# Nanobody substitutions against a DUF1987 protein

The target is a DUF1987 domain-containing protein from Bacteroidales.

Target sequence: MDTLKIEEKLDSPMVFADAQNGYFEIKGKSLPEDAVEFYTPLDKYVAEYIKNPQPKTVFNLKLEYLNTSSSKKILDIISHFEKLPSQGYEVELNWYHRDDDQDMIDEGIEFAHMTTLKVNFIAEQ

Starting nanobody, numbered sequentially along the chain: DVQLVESGGGLVQAGGSLRLSCAASGFTFSDAHMYWGRQAPGKGREWVSGILAGTGLTAYASSVKGRFTISRDNAKNTLYLQMNNLKPEDTALYYCAKRLGKGSKGAYWGQGTQVTVSS

Folding the sequences together gives this model.
Amino acid sequence: MDTLKIEEKLDSPMVFADAQNGYFEIKGKSLPEDAVEFYTPLDKYVAEYIKNPQPKTVFNLKLEYLNTSSSKKILDIISHFEKLPSQGYEVELNWYHRDDDQDMIDEGIEFAHMTTLKVNFIAEQ
Amino acid sequence: DVQLVESGGGLVQAGGSLRLSCAASGFTFSDAHMYWGRQAPGKGREWVSGILAGTGLTAYASSVKGRFTISRDNAKNTLYLQMNNLKPEDTALYYCAKRLGKGSKGAYWGQGTQVTVSS
Repeated sequence: MDTLKIEEKLDSPMVFADAQNGYFEIKGKSLPEDAVEFYTPLDKYVAEYIKNPQPKTVFNLKLEYLNTSSSKKILDIISHFEKLPSQGYEVELNWYHRDDDQDMIDEGIEFAHMTTLKVNFIAEQ
Repeated sequence: DVQLVESGGGLVQAGGSLRLSCAASGFTFSDAHMYWGRQAPGKGREWVSGILAGTGLTAYASSVKGRFTISRDNAKNTLYLQMNNLKPEDTALYYCAKRLGKGSKGAYWGQGTQVTVSS
């Protein structure tokens, strides 16, 4: 599978997906007018990836802002990975946050409780 | 006036345990999301753990997950941090924090309680 790259813009995040290395990243502000349309390429990429995943998958969420529609779509995408641990694959899901951004910390806490995957909270510098 | 008073810090050997307390006043404690943070010498303040009002959902920084437990007693207006299997890198001034209102950046912080872990 070729890499998926979506360029970061003012109101939509950078998306990077690399099936060869089992690496996924979303970075920036997620305010797309149509979250379904924006995230569909990543959703399709992940749906194909999980058919033959790497032994270890890393998904980094480096969100500066997240609206409700984006949160729902990201959770739907993350749900594809939820069966992988029981199949013997390692999934590392990282929620990056600034320590002074209590809104994003709280969003991460709620997000972590809406998935069966373990979510690591990582401070950004 | 919001007041947060931390206690329970001290000197402890690596592998040891401490329980921190934070006495809160000046706000409706049960309505507040509460956090522990820490600041090691020469470093910025980092978030350690949080507990949400209402739902009671908790989360931990990856560096402390599995070793630290946050809890609250709304009847006593008190926040707790149980710290087990302490490591020298846990040495820091530990702060209790109350989130400012939704949409605001920052928090109310206490004065802190010192935790020193010797090797």

All structures and binding outcomes here are computed predictions, not measurements.

## 1. A59I

Assume A59I is introduced into the binder's CDR2. Is binding predicted to drop?

Yes, it is predicted to drop sharply. A59 rests against target I109 and F121, whereas the isoleucine variant has no reliable bound model. These neighbours are hydrophobic, but they probably leave too little room for a larger, branched side chain. The starting design remains the reference.

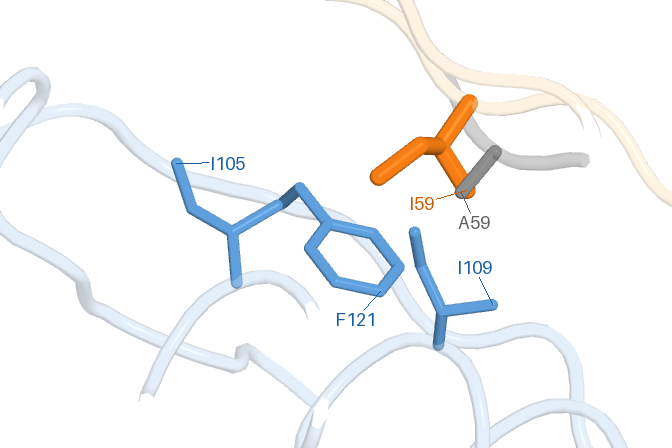
A59I, with the old side chain in gray, the new one in orange, and target I105, I109 and F121 in blue. The close-ups each come from a single predicted structure, whose polar contacts are dashed; only those that persist from model to model count as bonds in the text.

## 2. L57I

True or false: compared with the reference, L57I in CDR2 changes binding very little.

False; predicted binding deteriorates. Isoleucine keeps leucine's contact with target H113 and adds I109. Binder T58 loses its backbone hydrogen bond to target H113, while binder Y35 gains a bond to the backbone of target Q102. These mixed changes do not clearly explain the decline, and the substitution is dropped.

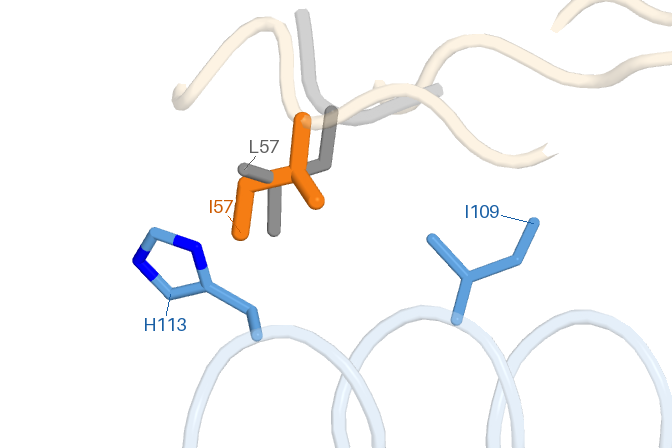
L57I beside target I109 and H113.

## 3. L57A

Does L57A compromise recognition of the target?

No, predicted recognition improves. Alanine still meets target H113, binder K102 gains a salt bridge to target E107, and binder L52 loses contact with target D106. The hydrogen bonds of binder T58 and Y35 change just as they do with isoleucine, so they cannot explain the opposite outcomes. A compact side chain may simply fit better against this helix. The L57A variant becomes the reference.

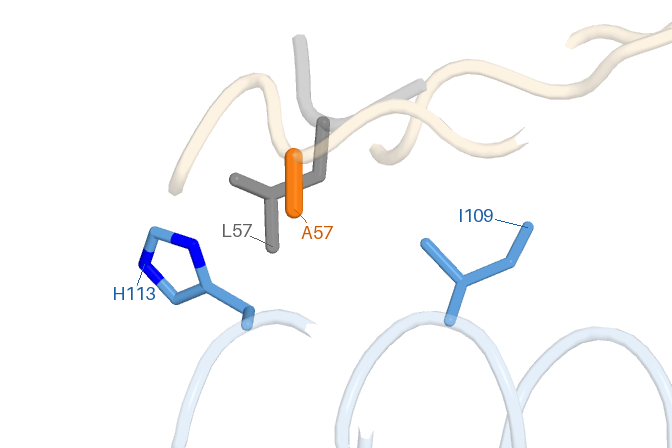
L57A beside target I109 and H113.

## 4. Y35H and G101N

Is binding diminished in the variant carrying Y35H in CDR1 and G101N in CDR3?

No; it is predicted to be enhanced. Like tyrosine, histidine lies against target Q102 and I105 and hydrogen-bonds to D106, though it gives up the bond to the Q102 backbone. G101 grazes target D103, while N101 has no lasting target contact.

Elsewhere, binder L52 regains target D106 and the binder R99 backbone bonds to target Q102, but the links from binder S62 to target F121 and binder K102 to target E107 disappear. Neither substitution can be credited alone, and both enter the reference.

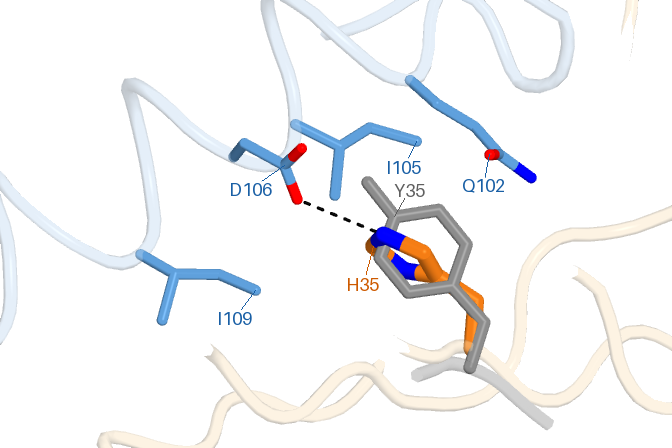
Y35H among target Q102, I105, D106 and I109.

## 5. G50E and L52F

Would G50E with L52F, both in CDR2, hurt the binder's grip?

Yes, they are predicted to weaken it severely. In the reference, G50 only brushes target I109, and L52 lies across target D106, I109 and E110. The variant cannot be placed on the target with confidence. Crowding by either larger side chain, or burial of the new charge, could be responsible. Neither substitution is kept.

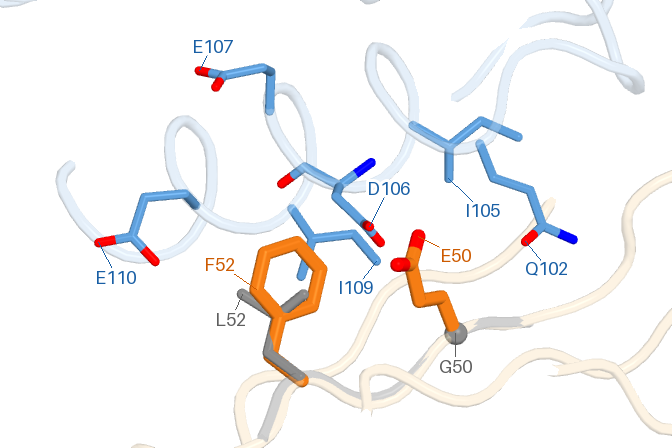
G50E and L52F laid onto the reference pose, with target Q102, I105, D106, E107, I109 and E110.

## 6. G54D

Assume G54D is introduced into CDR2. Is binding predicted to drop?

No, it is predicted to stay about level. G54 has no persistent target contact, and aspartate brings a negative charge near target E110. Water may screen the repulsion at this peripheral position. The reference keeps glycine.

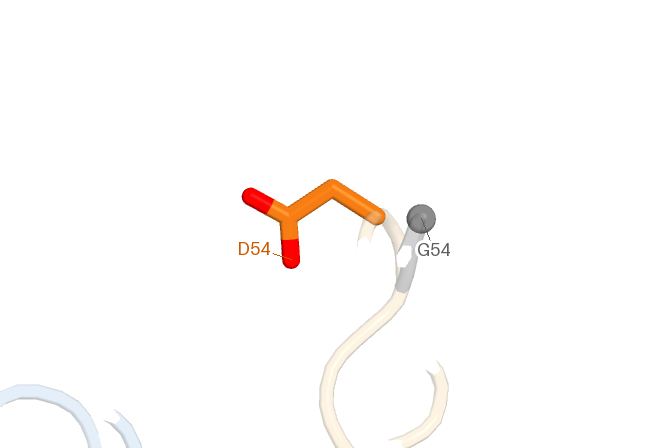
G54D, with no target residue close enough to be drawn.

## 7. G50W and G103H

True or false: G50W in CDR2 together with G103H in CDR3 changes binding very little.

False; predicted binding deteriorates greatly. G50 just reaches target I109, and the G103 backbone hydrogen-bonds to target D103. With both replaced, no dependable complex emerges. Tryptophan may not fit, or histidine may distort CDR3, but the pair does not separate these possibilities. Both glycines stay.

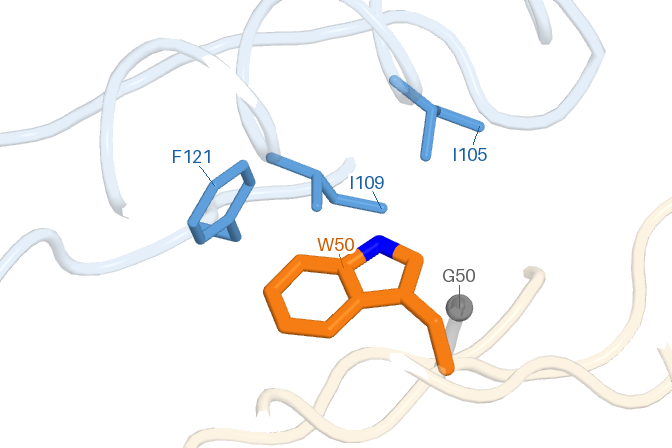
G50W with target I105, I109 and F121.

## 8. H33Y

Does H33Y in CDR1 compromise recognition of the target?

Yes, recognition is predicted to suffer. Tyrosine preserves histidine's contact with target D106 and adds a hydrogen bond to E110. Other contacts form too, but binder L52 loses target D106 and binder R99 loses its backbone bond to target Q102. The larger ring may shift its neighbours at a cost that the new bonds do not repay. H33 is retained.

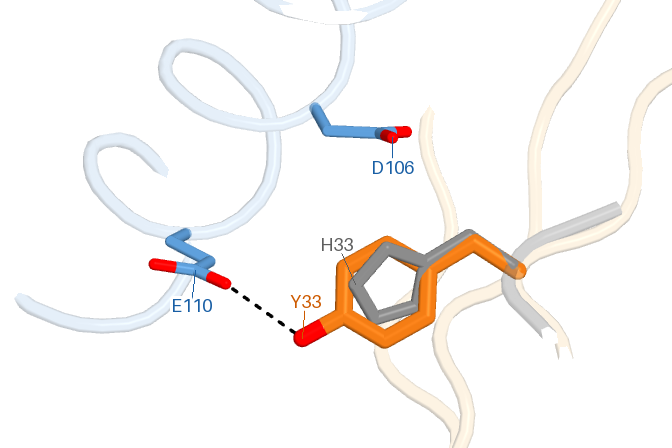
H33Y beside target D106 and E110.

## 9. L52K

Is binding diminished in the L52K variant?

Yes, predicted binding is greatly diminished. Leucine covers target D106, I109 and E110; lysine still touches I109 and E110 and hydrogen-bonds to the D106 backbone. Despite the nearby acids, no salt bridge appears. The site seems to prefer a nonpolar cover for target I109 over a positive charge, and L52 stays.

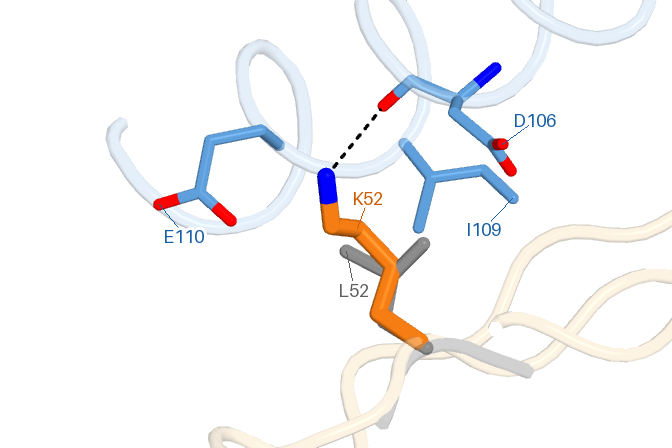
L52K with target D106, I109 and E110.

## 10. K102R

Would K102R in CDR3 hurt the binder's grip?

No, binding is expected to hold steady. Lysine and arginine both make only glancing contact with target D103. Keeping the same charge at the edge of the interface plausibly changes little, and the reference keeps lysine.

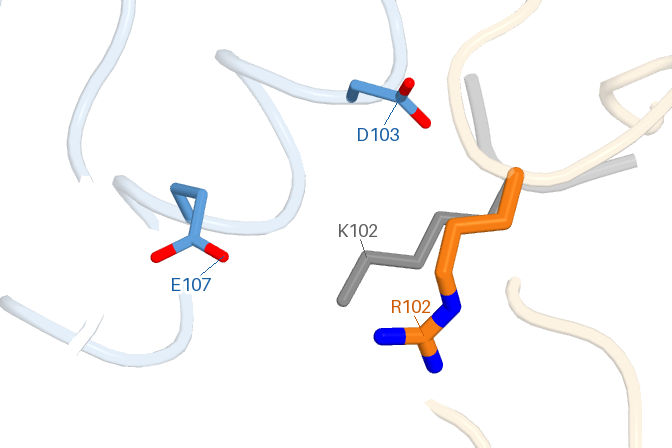
K102R near target D103 and E107.

## 11. S104H

Assume S104H is introduced into CDR3. Is binding predicted to drop?

No, it is predicted to remain about the same. Serine skims target D103, while histidine makes no consistent contact. The backbone bond from binder G103 to target D103 also vanishes, suggesting that this bond is not essential. The substitution is not adopted.

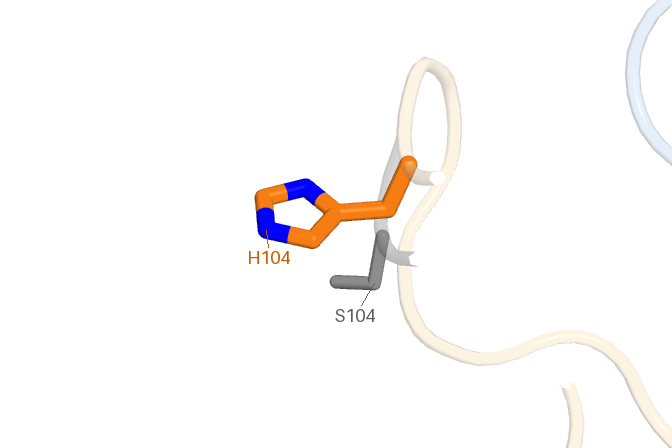
S104H, with no target residue near enough to be drawn.

## 12. A57D

True or false: compared with the reference, A57D changes binding very little.

False; computed binding deteriorates. Both side chains sit against target H113, so the contacts alone offer no explanation. Aspartate may pay a penalty for shedding water near hydrophobic target I109. Alanine remains.

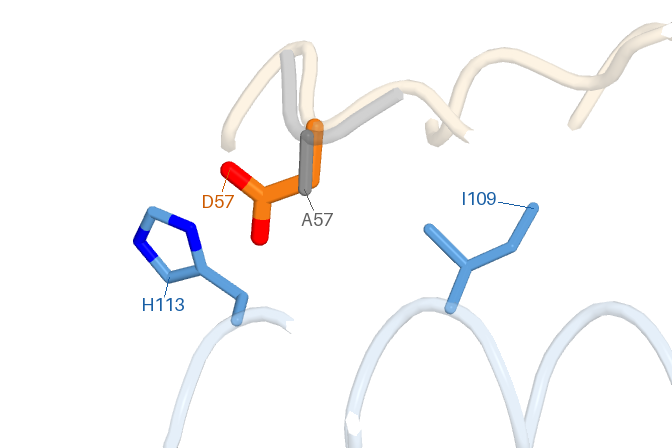
A57D beside target I109 and H113.

## 13. T55R

Does T55R in CDR2 compromise recognition of the target?

Yes, modelled recognition is compromised. Threonine lightly touches target E110 and H113, whereas arginine presses against H113 and hydrogen-bonds to it. The added contact does not account for the decline, although immobilizing a long, flexible side chain may carry a cost. T55 stays.

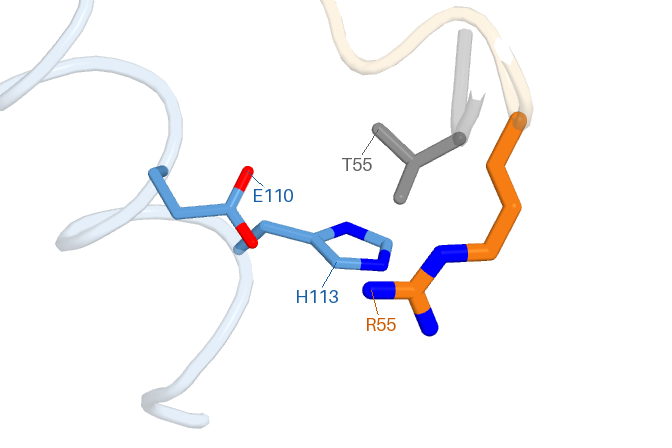
T55R beside target E110 and H113.

## 14. A59T

Is binding diminished in the A59T variant?

Yes, it is predicted to fall steeply. Threonine retains alanine's contacts with target I109 and F121. Binder H33 gains a hydrogen bond to target E110, but binder L52 loses target D106 and binder R99 loses its backbone bond to target Q102. Together with A59I, this suggests a space too tight for branching, whether polar or nonpolar. A59 is retained.

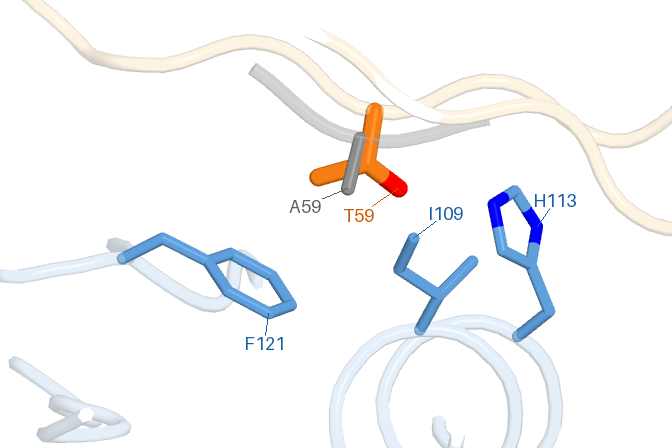
A59T among target I109, H113 and F121.

## 15. A57G

Would the A57G variant hurt the binder's grip?

Yes, it is expected to weaken binding. Alanine nestles against target H113, while glycine only grazes I109 and H113. Removing the methyl group probably sacrifices useful packing and may loosen CDR2, so shrinking this position helps only up to a point. The reference keeps alanine.

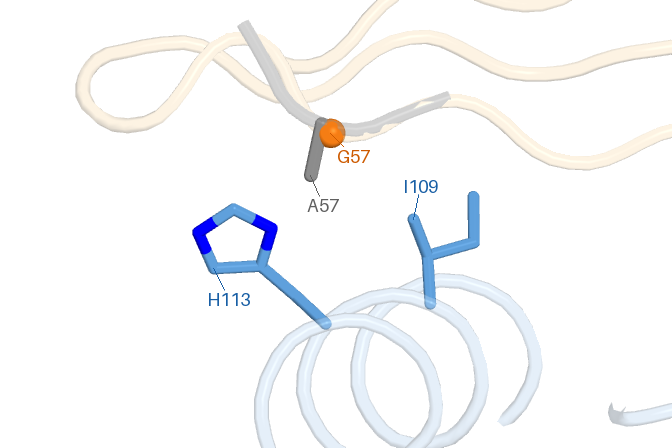
A57G beside target I109 and H113.

## 16. G50D and G103E

Assume G50D and G103E are introduced together. Is binding predicted to drop?

Yes, a large drop is predicted. The glycines lie by target I109 and D103, respectively, and the variant has no trustworthy bound arrangement. D50 could put charge against a hydrophobic surface, while E103 could repel target D103. Neither effect is isolated, and both substitutions are dropped.

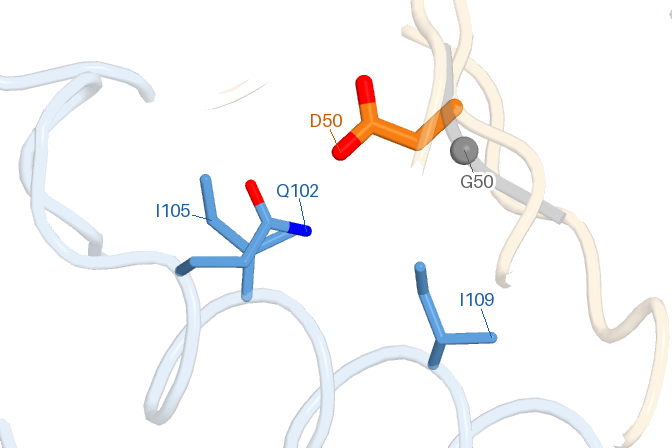
G50D with target Q102, I105 and I109.

## 17. A97R

True or false: compared with the reference, A97R in CDR3 changes binding very little.

False; predicted binding improves. Alanine scarcely reaches target Q102, whereas arginine extends to hydrogen-bond with the backbone of target D99. Binder H35 gains a hydrogen bond to target Q102, although binder R99 stops packing against that residue. Arginine's length and positive charge probably suit the acidic target loop containing D99 and D100. A97R joins the reference.

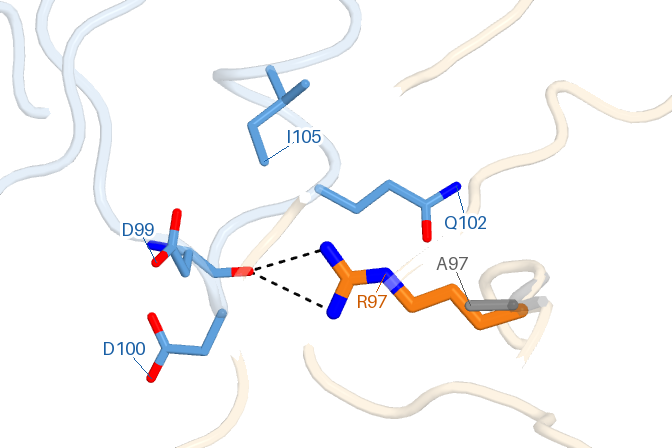
A97R with target D99, D100, Q102 and I105.

## 18. H35L

Does H35L in CDR1 compromise recognition of the target?

Yes, predicted recognition is severely compromised. Histidine hydrogen-bonds to target Q102 and D106 while resting against Q102 and I105. The leucine variant yields no convincing complex. Tyrosine and histidine both bond to target D106, which leucine's side chain cannot do, so a polar ring appears important here. H35 stays.

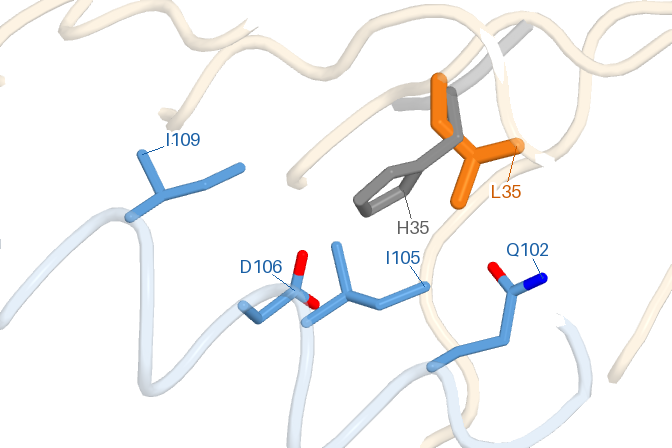
H35L among target Q102, I105, D106 and I109.

## What the target wants from a binder

The best design carries Y35H, L57A, A97R and G101N, and is predicted to bind far better than the start.

Its sequence is: DVQLVESGGGLVQAGGSLRLSCAASGFTFSDAHMHWGRQAPGKGREWVSGILAGTGATAYASSVKGRFTISRDNAKNTLYLQMNNLKPEDTALYYCRKRLNKGSKGAYWGQGTQVTVSS

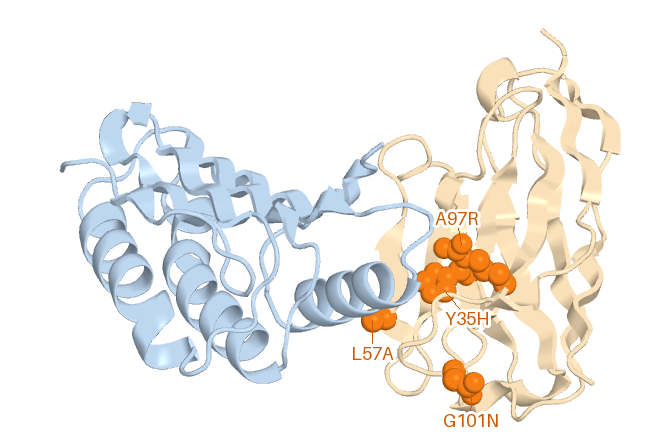
The final complex, with the target in pale blue, the binder in pale orange and side chains that differ from the start as orange spheres.

The predictions favor a close fit along the target helix from Q102 to H113 and the neighbouring strand residues. Binder framework residue W47, never varied, covers target H97, D99, I105 and F121. In CDR2, they favor alanine at 57 and 59 and nonpolar leucine at 52. Glycine is the safest choice at 50, although every replacement there comes paired with another substitution.

Against the target's acidic stretch from D99 to D106, the predictions favor hydrogen-bonding and positive binder side chains: histidine at 33 and 35, and arginine at 97. Binder R99, also never varied, supplies a salt bridge to target D103. The single substitutions at binder positions 54, 102 and 104 make little difference, and the separate contribution of N101 is unknown.

In the binder, the predictions most strongly disfavor branching at 59, lysine at 52 and leucine at 35. They also disfavor bulk, negative charge or glycine at 57, as well as tyrosine at 33 and arginine at 55, despite the hydrogen bonds those last two add.